A methionine on one strand of the target, 2-aminoethanethiol dioxygenase from ray-finned fish (Actinopteri), lay beneath the first helix of a 91-residue minibinder, among mostly nonpolar neighbours. All structures and changes in binding described here came from calculations on predicted complexes, and none was measured.

Target sequence: MGVFLLKGGSSIPLHDHPEMNGMLKVLYGKVSISCFDKLDNPPDAASEAQFNPPVQSYQKNGLRRSILRSVGEYTQHSGPCILTPKKDNLHQINAVDGPAAFLDILAPPYDQDDGRDCHYYKVLENGDVKLETGEQKEMWLLEIPQPTDFWCGAEPYPGPQVTL

Starting binder: MKFKDLSEDFSILDYRIELLEVFLEHFPDMDESDFEEMSRILEKFKEQQEEIENGEDEDIKAFTLSDLLKALEKLESSSRVSVPDPRVRIQ

Folding the sequences together gives this model.
């Protein structure tokens, strides 16, 4: 359970919450949250697709078909953003119009040794995923290493404890 | 559930308690060991809240809106910040 701070204009990259339930409550500012879920698709479905940037052969095992569930704005006046193992499990969080802060509960917590590691994704452009599924868009994701250009709040505490 | 806005009278600790109560009500089918652990954490937060309200522990204070804004101002002035522990947002 943690309090997260975002610089204005910064983002938490698209990531997953394997086998977890979660709630995210904005405390200050405004965030835009894009929610996705992974779909079960054979990887060979992407062999004919053209992506921008192009996907290299060694990256093809990281391709995941997904569906965009929603894009919404959240403030301190909004109800919590909710995720489960099968619904809204992947999200990207963008601070809009200045800095933002939010409170996050995940249960069970991330546990690398128990197969609940955080994975990061990039949405691929110009994918050939069909867009005529009503209000929900099917999209290709590429699993990537954790980006180095964003803030991540899970490191050990070096100073005195405070209540937040 | 409607949450109060963060203010000088409604701290981040108050938010933690309310959100954790909502979480436990919303996910009644979670694993029992997770439910028990989160319930224990909730009781610890409520004890801290009582201690702060009674002035019993000078080493624990509630973080309010002004504390949060100060932390955000510090973050905005830095070039890159990796926060080591989510419970510690203020240097």
């Amino acid at each position: 359970m943690g309090v997260f701070l975002l610089k204005g204009g910064s983002s938490i990259p698209l990531h997953d919450h394997p086998e977890m339930n979660g709630m995210l409550k904005v405390l200050y500012g405004k965030v835009s949250i894009s929610c996705f879920d992974k779909l079960d698709n054979p990887p060979d479905a992407a062999s004919e697709a053209q992506f921008n940037p192009p996907v290299q052969s060694y990256q093809k095992n990281g391709l995941r078909r997904s569906i965009l569930r929603s894009v919404g704005e959240y403030t301190q006046h909004s109800g919590p953003c909710i995720l489960t193992p099968k619904k809204d499990n992947l999200h990207q969080i963008n601070a809009v119009d200045g800095p933002a802060a939010f409170l996050d509960i995940l249960a069970p917590p991330y546990d690398q040794d128990d197969g609940r590691d955080c994975h990061y994704y990039k949405v691929l452009e110009n994918g050939d995923v069909k867009l005529e599924t009503g209000e929900q868009k099917e999209m290709w994701l590429l699993e990537i290493p954790q980006p180095t250009d964003f803030w991540c709040g899970a490191e050990p505490y070096p100073g005195p404890q405070v209540t937040l | 559930m409607k949450f109060k806005d963060l203010s000088e009278d409604f701290s981040i600790l108050d938010y933690r308690i309310e959100l954790l109560e909502v979480f436990l009500e919303h996910f009644p089918d979670m694993d029992e060991s997770d439910f028990e652990e989160m319930s224990r954490i909730l009781e610890k937060f409520k004890e801290q809240q009582e201690e702060i309200e009674n002035g019993e522990d000078e080493d624990i204070k509630a973080f309010t809106l002004s504390d949060l804004l100060k932390a955000l101002e510090k973050l905005e002035s830095s070039s890159r910040v990796s926060v080591p522990d989510p419970r510690v947002r203020i240097q």

That methionine, target Met23, met binder Leu19, Val22, Phe23, His26 and Phe27. The binder's third helix lay across target Leu5, Lys7 and Tyr28. Each round was compared with the running best, initially the starting design, and every edited residue belongs to the binder.

The first round, Gln48→Tyr with Ser82→Pro, was predicted to bind far worse. Gln48 in the second helix had grazed target Thr163, and the loop residue Ser82 had brushed target Trp151 and Cys152. The variant could not be placed reliably, which such faint contacts did not explain.

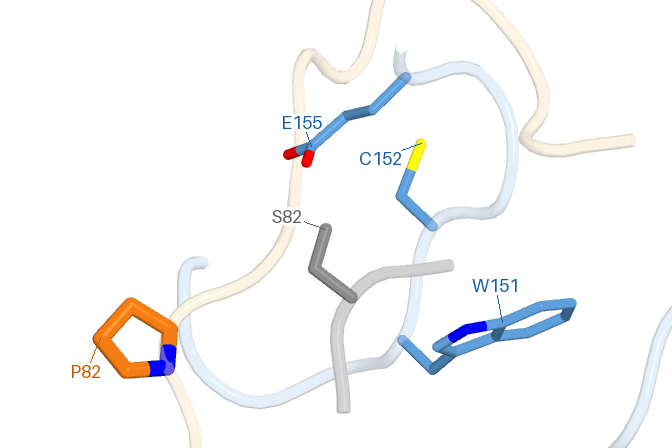
Ser82→Pro laid onto the earlier pose near target Trp151, Cys152 and Glu155, with the old side chain gray, the new one orange and target residues blue. These views use one predicted model apiece and draw its polar contacts as dashes; only those that persist from model to model count as bonds in the text.

Ile12→Thr and Leu75→Phe were strongly disfavored by the calculation. Ile12 in the first helix had rested on target Leu27, and Leu75 in the third on target Leu5, Leu6 and Lys7. No dependable pose emerged, so either lost nonpolar surface or added bulk could have been responsible.

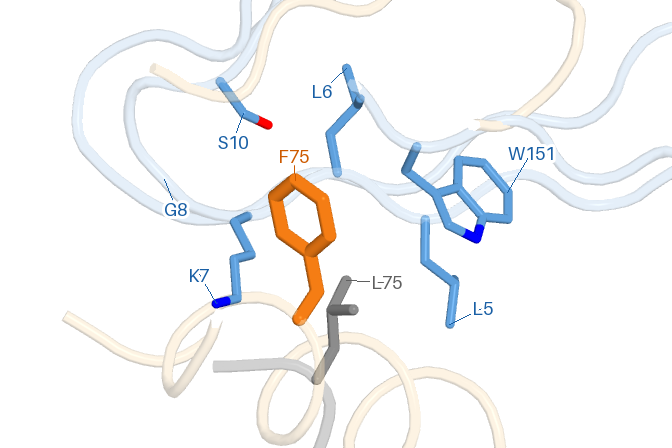
Leu75→Phe laid onto the earlier pose near target Leu5, Leu6 and Lys7.

Together, Ser82→Pro, Pro86→Leu and Arg89→Gln were computed to be favorable and entered the running best. The pose shifted. Where Pro86 in the binder's strand had skimmed target Phe4, leucine packed against it and against target His15, Cys118 and Tyr120. Position 89 moved from target Leu164 to Leu106, while Pro82 only grazed target Cys152. Leucine's larger nonpolar surface may have helped, although no edit was isolated.

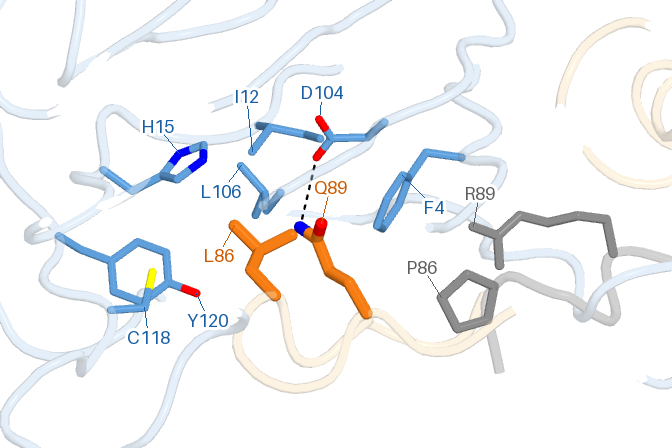
Arg89→Gln and Pro86→Leu near target Phe4, His15, Leu106 and Tyr120, with the old binder laid onto the new pose.

Gln48→Tyr with Asp85→Lys was predicted to destabilize the complex severely, leaving no trustworthy pose. In the running best, Gln48 packed on target Pro160 and hydrogen-bonded to its backbone, whereas Asp85 in the strand had no stable partner. Tyr48 had now appeared in two steep declines, suggesting a poor fit for the ring, though it was never tested alone.

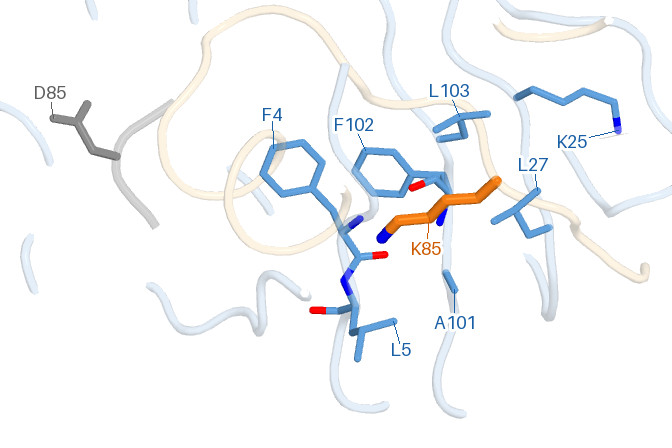
Asp85→Lys laid onto the earlier pose near target Phe4, Leu5 and Leu103.

In the third helix, Leu69→Tyr and Leu72→Glu were predicted to bind worse. Both leucines had packed on target Tyr28. In the shifted pose Tyr69 scarcely reached it, and Glu72 kept it but exchanged target Leu5 for Pro99. A carboxylate probably suited this nonpolar patch poorly.

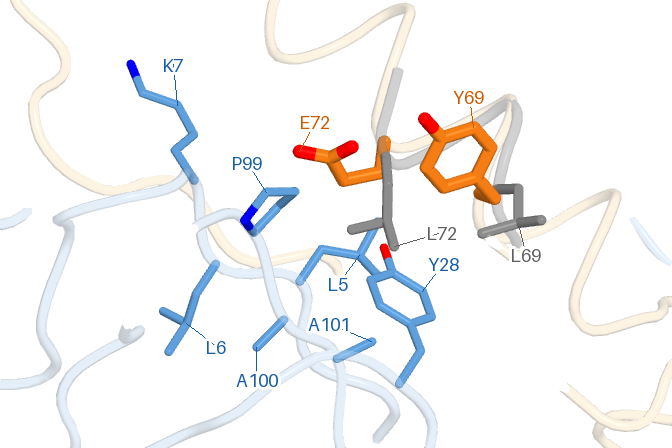
Leu72→Glu and Leu69→Tyr beside target Leu5, Tyr28 and Pro99.

The pair Ile52→Leu and Phe63→Gly was computed to be highly unfavorable. Position 52, in the second helix, had no persistent target contact in either form. The loop residue Phe63 had covered target Pro158, whereas glycine merely skirted target residues 157 to 160. Losing the ring, and loosening the loop, seemed the likelier cause.

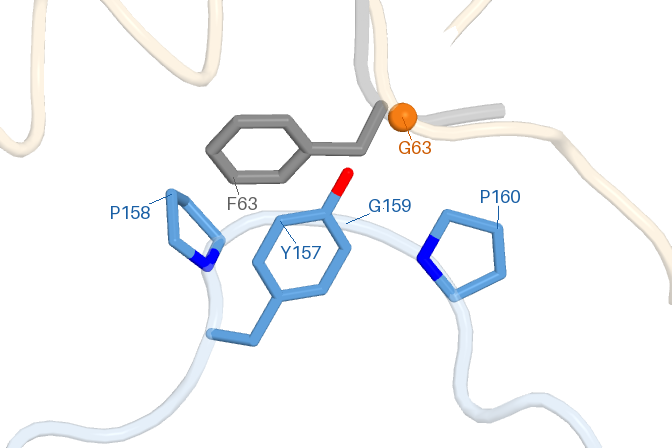
Phe63→Gly beside target Tyr157, Pro158, Gly159 and Pro160.

The calculation disfavored Leu69→Asn combined with Leu72→Glu. Asn69 made only glancing contact with target Tyr28, and Glu72 again left target Leu5 for Pro99 as the pose moved. Similar results with large and small residues at 69 pointed to the shared glutamate, or to loss of Leu69 itself.

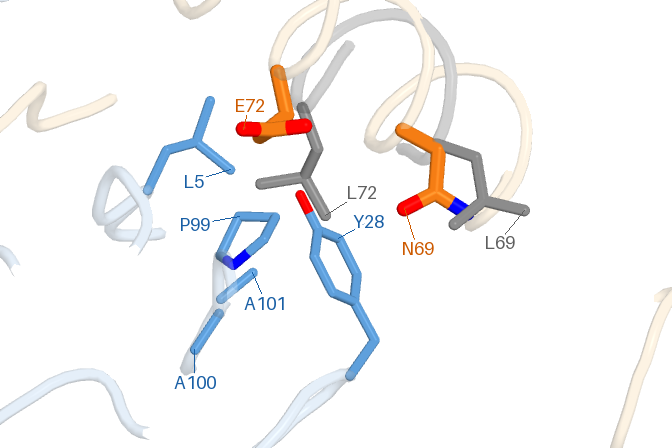
Leu72→Glu and Leu69→Asn beside target Leu5, Tyr28 and Pro99.

Phe27→His with Arg87→Lys was predicted to destabilize the complex. In the loop after the first helix, histidine gained hydrogen bonds to the backbone of target Gly22 and Leu83 but lost phenylalanine's packing on target Ile82 and Thr84. In the strand, lysine retained neither arginine's salt bridge to target Asp117 nor its packing on target Tyr110 and Cys118. The new bonds apparently did not repay these losses.

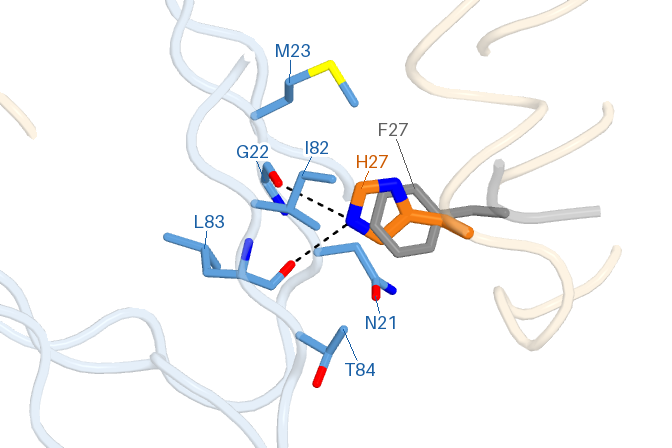
Phe27→His among target Asn21, Gly22, Met23, Ile82, Leu83 and Thr84.

Phe63→Trp and Pro82→Leu left predicted binding about the same, and the running best stood. In a shifted pose, tryptophan kept target Pro158 and added Tyr157, while Leu82 brushed target Trp151 instead of Cys152. Position 63 seemed to accept a larger ring without clear benefit.

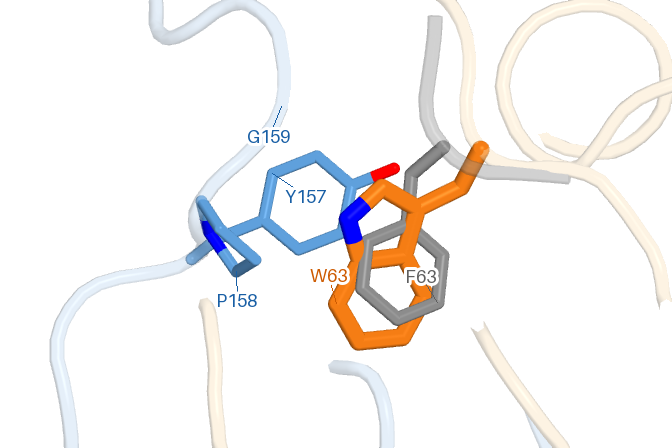
Phe63→Trp beside target Tyr157, Pro158 and Gly159.

Leu13→Tyr with Arg87→Phe was computed to be unfavorable. Tyr13 in the first helix added target Pro160 to leucine's contact with target Tyr157. Phe87 lay on target Ala154, away from arginine's former partners. As with lysine, losing the salt bridge may have been costly in this arrangement.

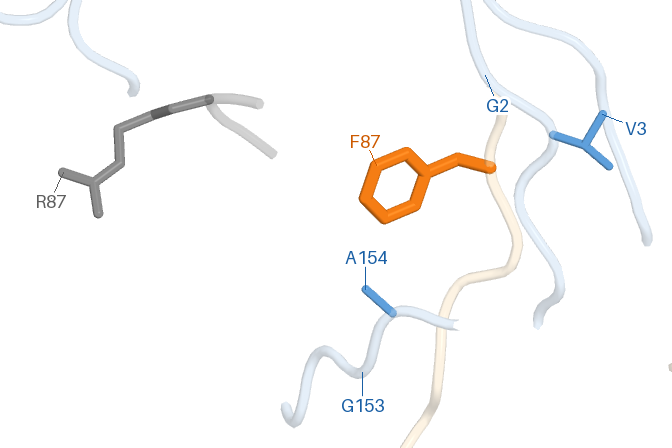
Arg87→Phe near target Gly153 and Ala154, with the old binder laid onto the new pose.

Arg16→Ser and Leu72→Tyr were computed to be roughly neutral and were not kept. Serine in the first helix retained target Met1 but lost Leu103 and Tyr157, and Tyr72 held target Leu5 but not Tyr28. New packing in the shifted pose, including binder Leu65 on target Leu27, may have compensated.

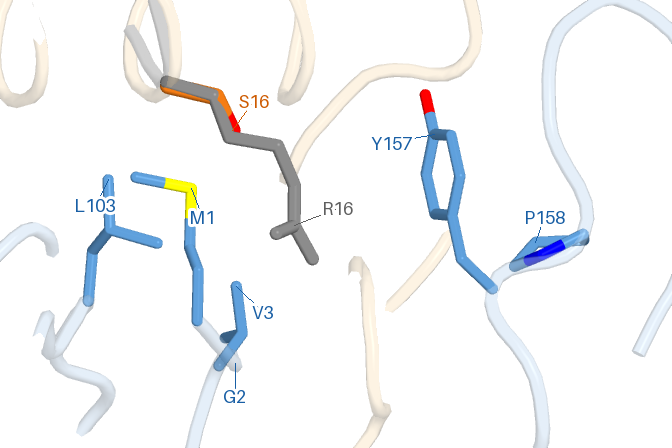
Arg16→Ser near target Met1, Leu103 and Tyr157.

The combination of Glu76→Asp, Val88→Leu and Gln91→Val was predicted to bind much worse. Glu76 in the third helix had hydrogen-bonded to the backbone of target Gly8 and packed on target Pro99. Aspartate, one methylene shorter, did neither, a plausible source of the loss. The pose shifted, previously unengaged position 88 met target Leu5, and terminal position 91 traded faint contacts with target Met1 and Tyr157 for others with Val162 and Thr163.

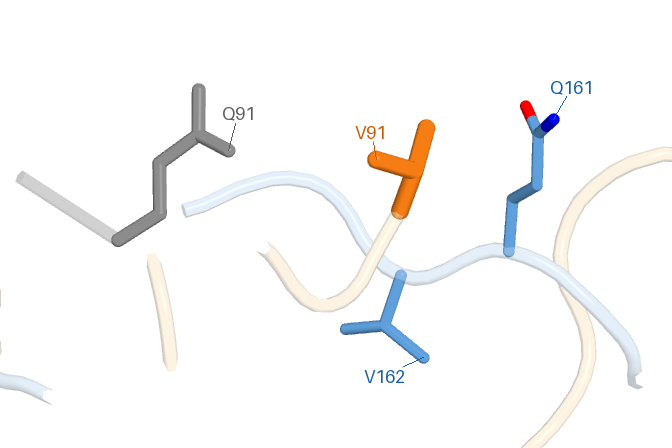
Gln91→Val near target Gln161 and Val162, with the old binder laid onto the new pose.

Tyr15→Ile and Pro84→Val were predicted to stabilize the complex and were carried forward. Ile15 in the first helix kept target Leu27 but gave up tyrosine's packing and hydrogen bond with target Lys25. Pro84 had rested on target Cys152; in the shifted pose, Val84 packed on target Glu155 and formed a backbone hydrogen bond with target Leu5. Valine has the backbone NH that proline lacks, which may have helped the strand pair with the target, although the edits were not separated.

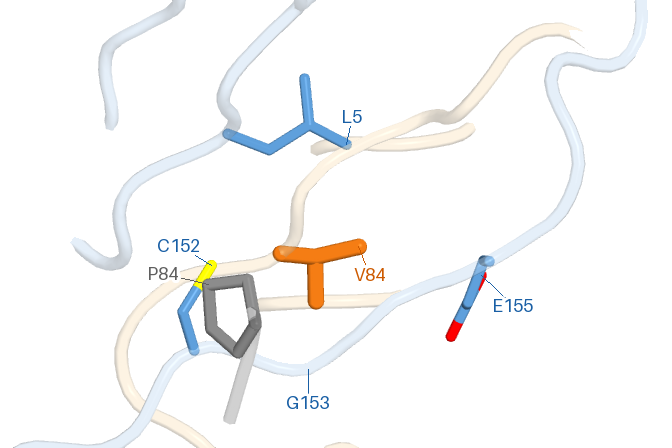
Pro84→Val near target Leu5, Cys152 and Glu155, with the old binder laid onto the new pose.

The loop edits Leu6→Phe and Val81→Pro made little computed difference and were set aside. Phe6 lost leucine's contacts with target Lys25, Leu27 and Gln76, while Pro81 sat on target Trp151 as valine had. The contacts of position 6 therefore appeared dispensable.

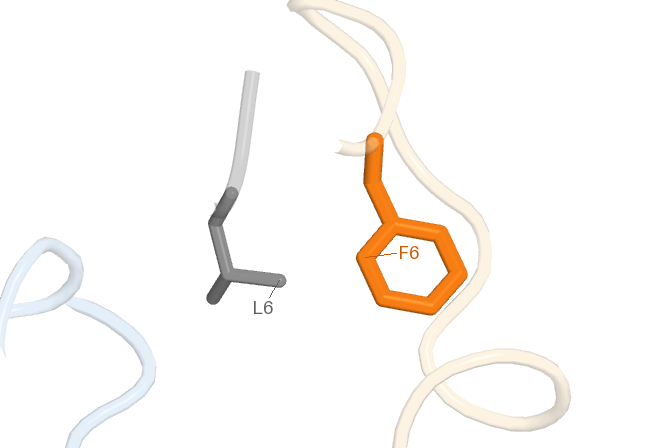
Leu6→Phe, with the old binder laid onto the new pose and no target residue close enough to draw.

Phe3→Leu with Leu75→Gln was neither favored nor disfavored by the calculation, and was not adopted. Near the binder's N-terminus, packing on target Lys25 and Pro80 gave way to a hydrogen bond from the binder backbone to Lys25. Gln75 lost target Leu6 but kept Leu5 and Lys7 and hydrogen-bonded to the backbone of Leu5, perhaps offsetting its polarity.

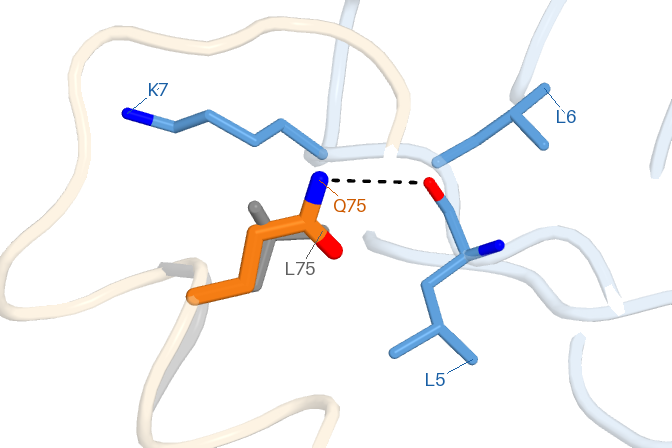
Leu75→Gln beside target Leu5, Leu6 and Lys7.

In the first helix, Leu13→Lys and Val22→Ala were predicted to destabilize the complex greatly. Lys13 lost what had become a marginal contact with target Tyr157, and Ala22 still touched target Met23. Thinner coverage of the methionine may have mattered, but the contacts did not account for so large a change.

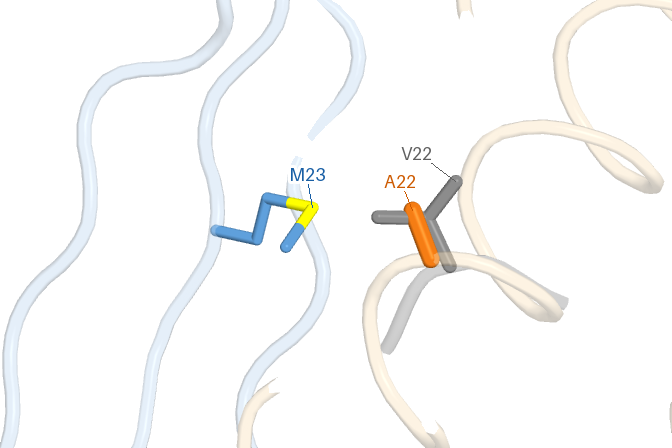
Val22→Ala beside target Met23.

Predicted binding was essentially unchanged by Ile60→Leu and Arg87→Val, which were not retained. Either loop residue at 60 packed on target Pro160. Arg87 by now had no salt bridge, and valine lost its packing on target Ala154 but preserved the backbone hydrogen bonds with target Glu155 and Tyr157. In this arrangement the backbone seemed to matter more than the side chain.

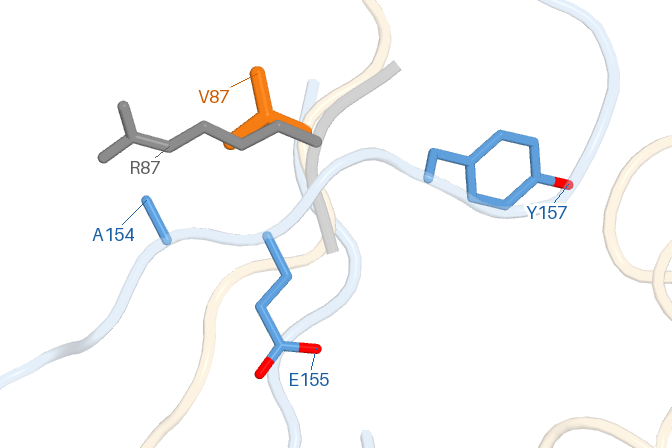
Arg87→Val beside target Ala154, Glu155 and Tyr157.

Asp5→Thr with Val88→Leu was predicted to bind better and became the running best. Thr5, in the N-terminal loop, lost aspartate's hydrogen bond to target His77. Leu88 added target Gln161 to valine's contacts with target Tyr157 and Val162, and binder Arg16 and Ile41 gained contacts with target Met1. Leucine's longer reach may have helped, but it had also accompanied a large loss earlier, so any benefit probably depended on the pose or the companion edits.

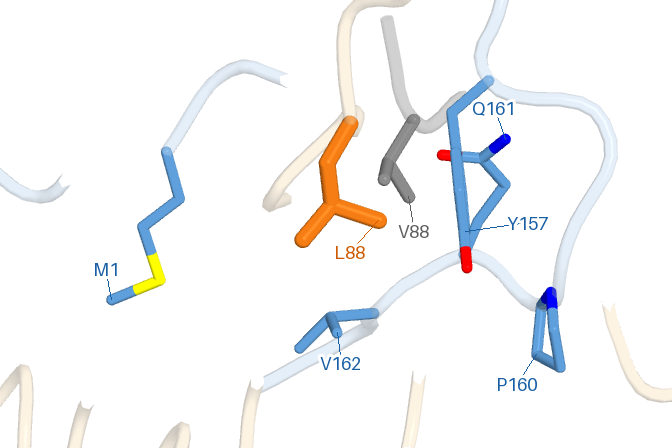
Val88→Leu beside target Tyr157, Gln161 and Val162.

The best design overall carried Asp5→Thr, Tyr15→Ile, Ser82→Pro, Pro84→Val, Pro86→Leu, Val88→Leu and Arg89→Gln. It was predicted to bind far better than the start, with a confidently modelled interface.

Final binder: MKFKTLSEDFSILDIRIELLEVFLEHFPDMDESDFEEMSRILEKFKEQQEEIENGEDEDIKAFTLSDLLKALEKLESSSRVPVVDLRLQIQ

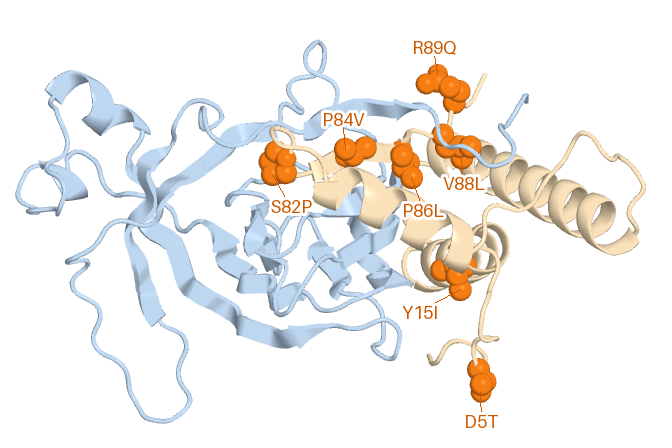
The whole final complex, with the target pale blue, the binder pale orange and side chains that differ from the start as orange spheres.

The predictions favored a binder that combined nonpolar packing with backbone pairing. Binder Leu19, Val22, Phe23 and Phe27 covered the surface around target Met23 and Ile105, while Ile12 and Ile15 met target Leu27. Leucines at binder 68, 69 and 72 suited the patch around target Leu5 and Tyr28, and an aromatic ring at binder 63 suited target Pro158. Binder Gln48 and Glu76 had the length and polarity to bond to the target backbone. Binder residues 82 to 91 paired with both ends of the target sequence, with nonpolar, non-proline residues favored at 84 and 86 and leucine at 88.

Although edits were never tested singly, the calculations argued against tyrosine at binder 48, glycine at 63, glutamate at 72 and aspartate at 76. They also discouraged making the first helix's nonpolar residues smaller and more polar at positions 12, 13 and 22, or replacing the ring of Phe27 with a polar one.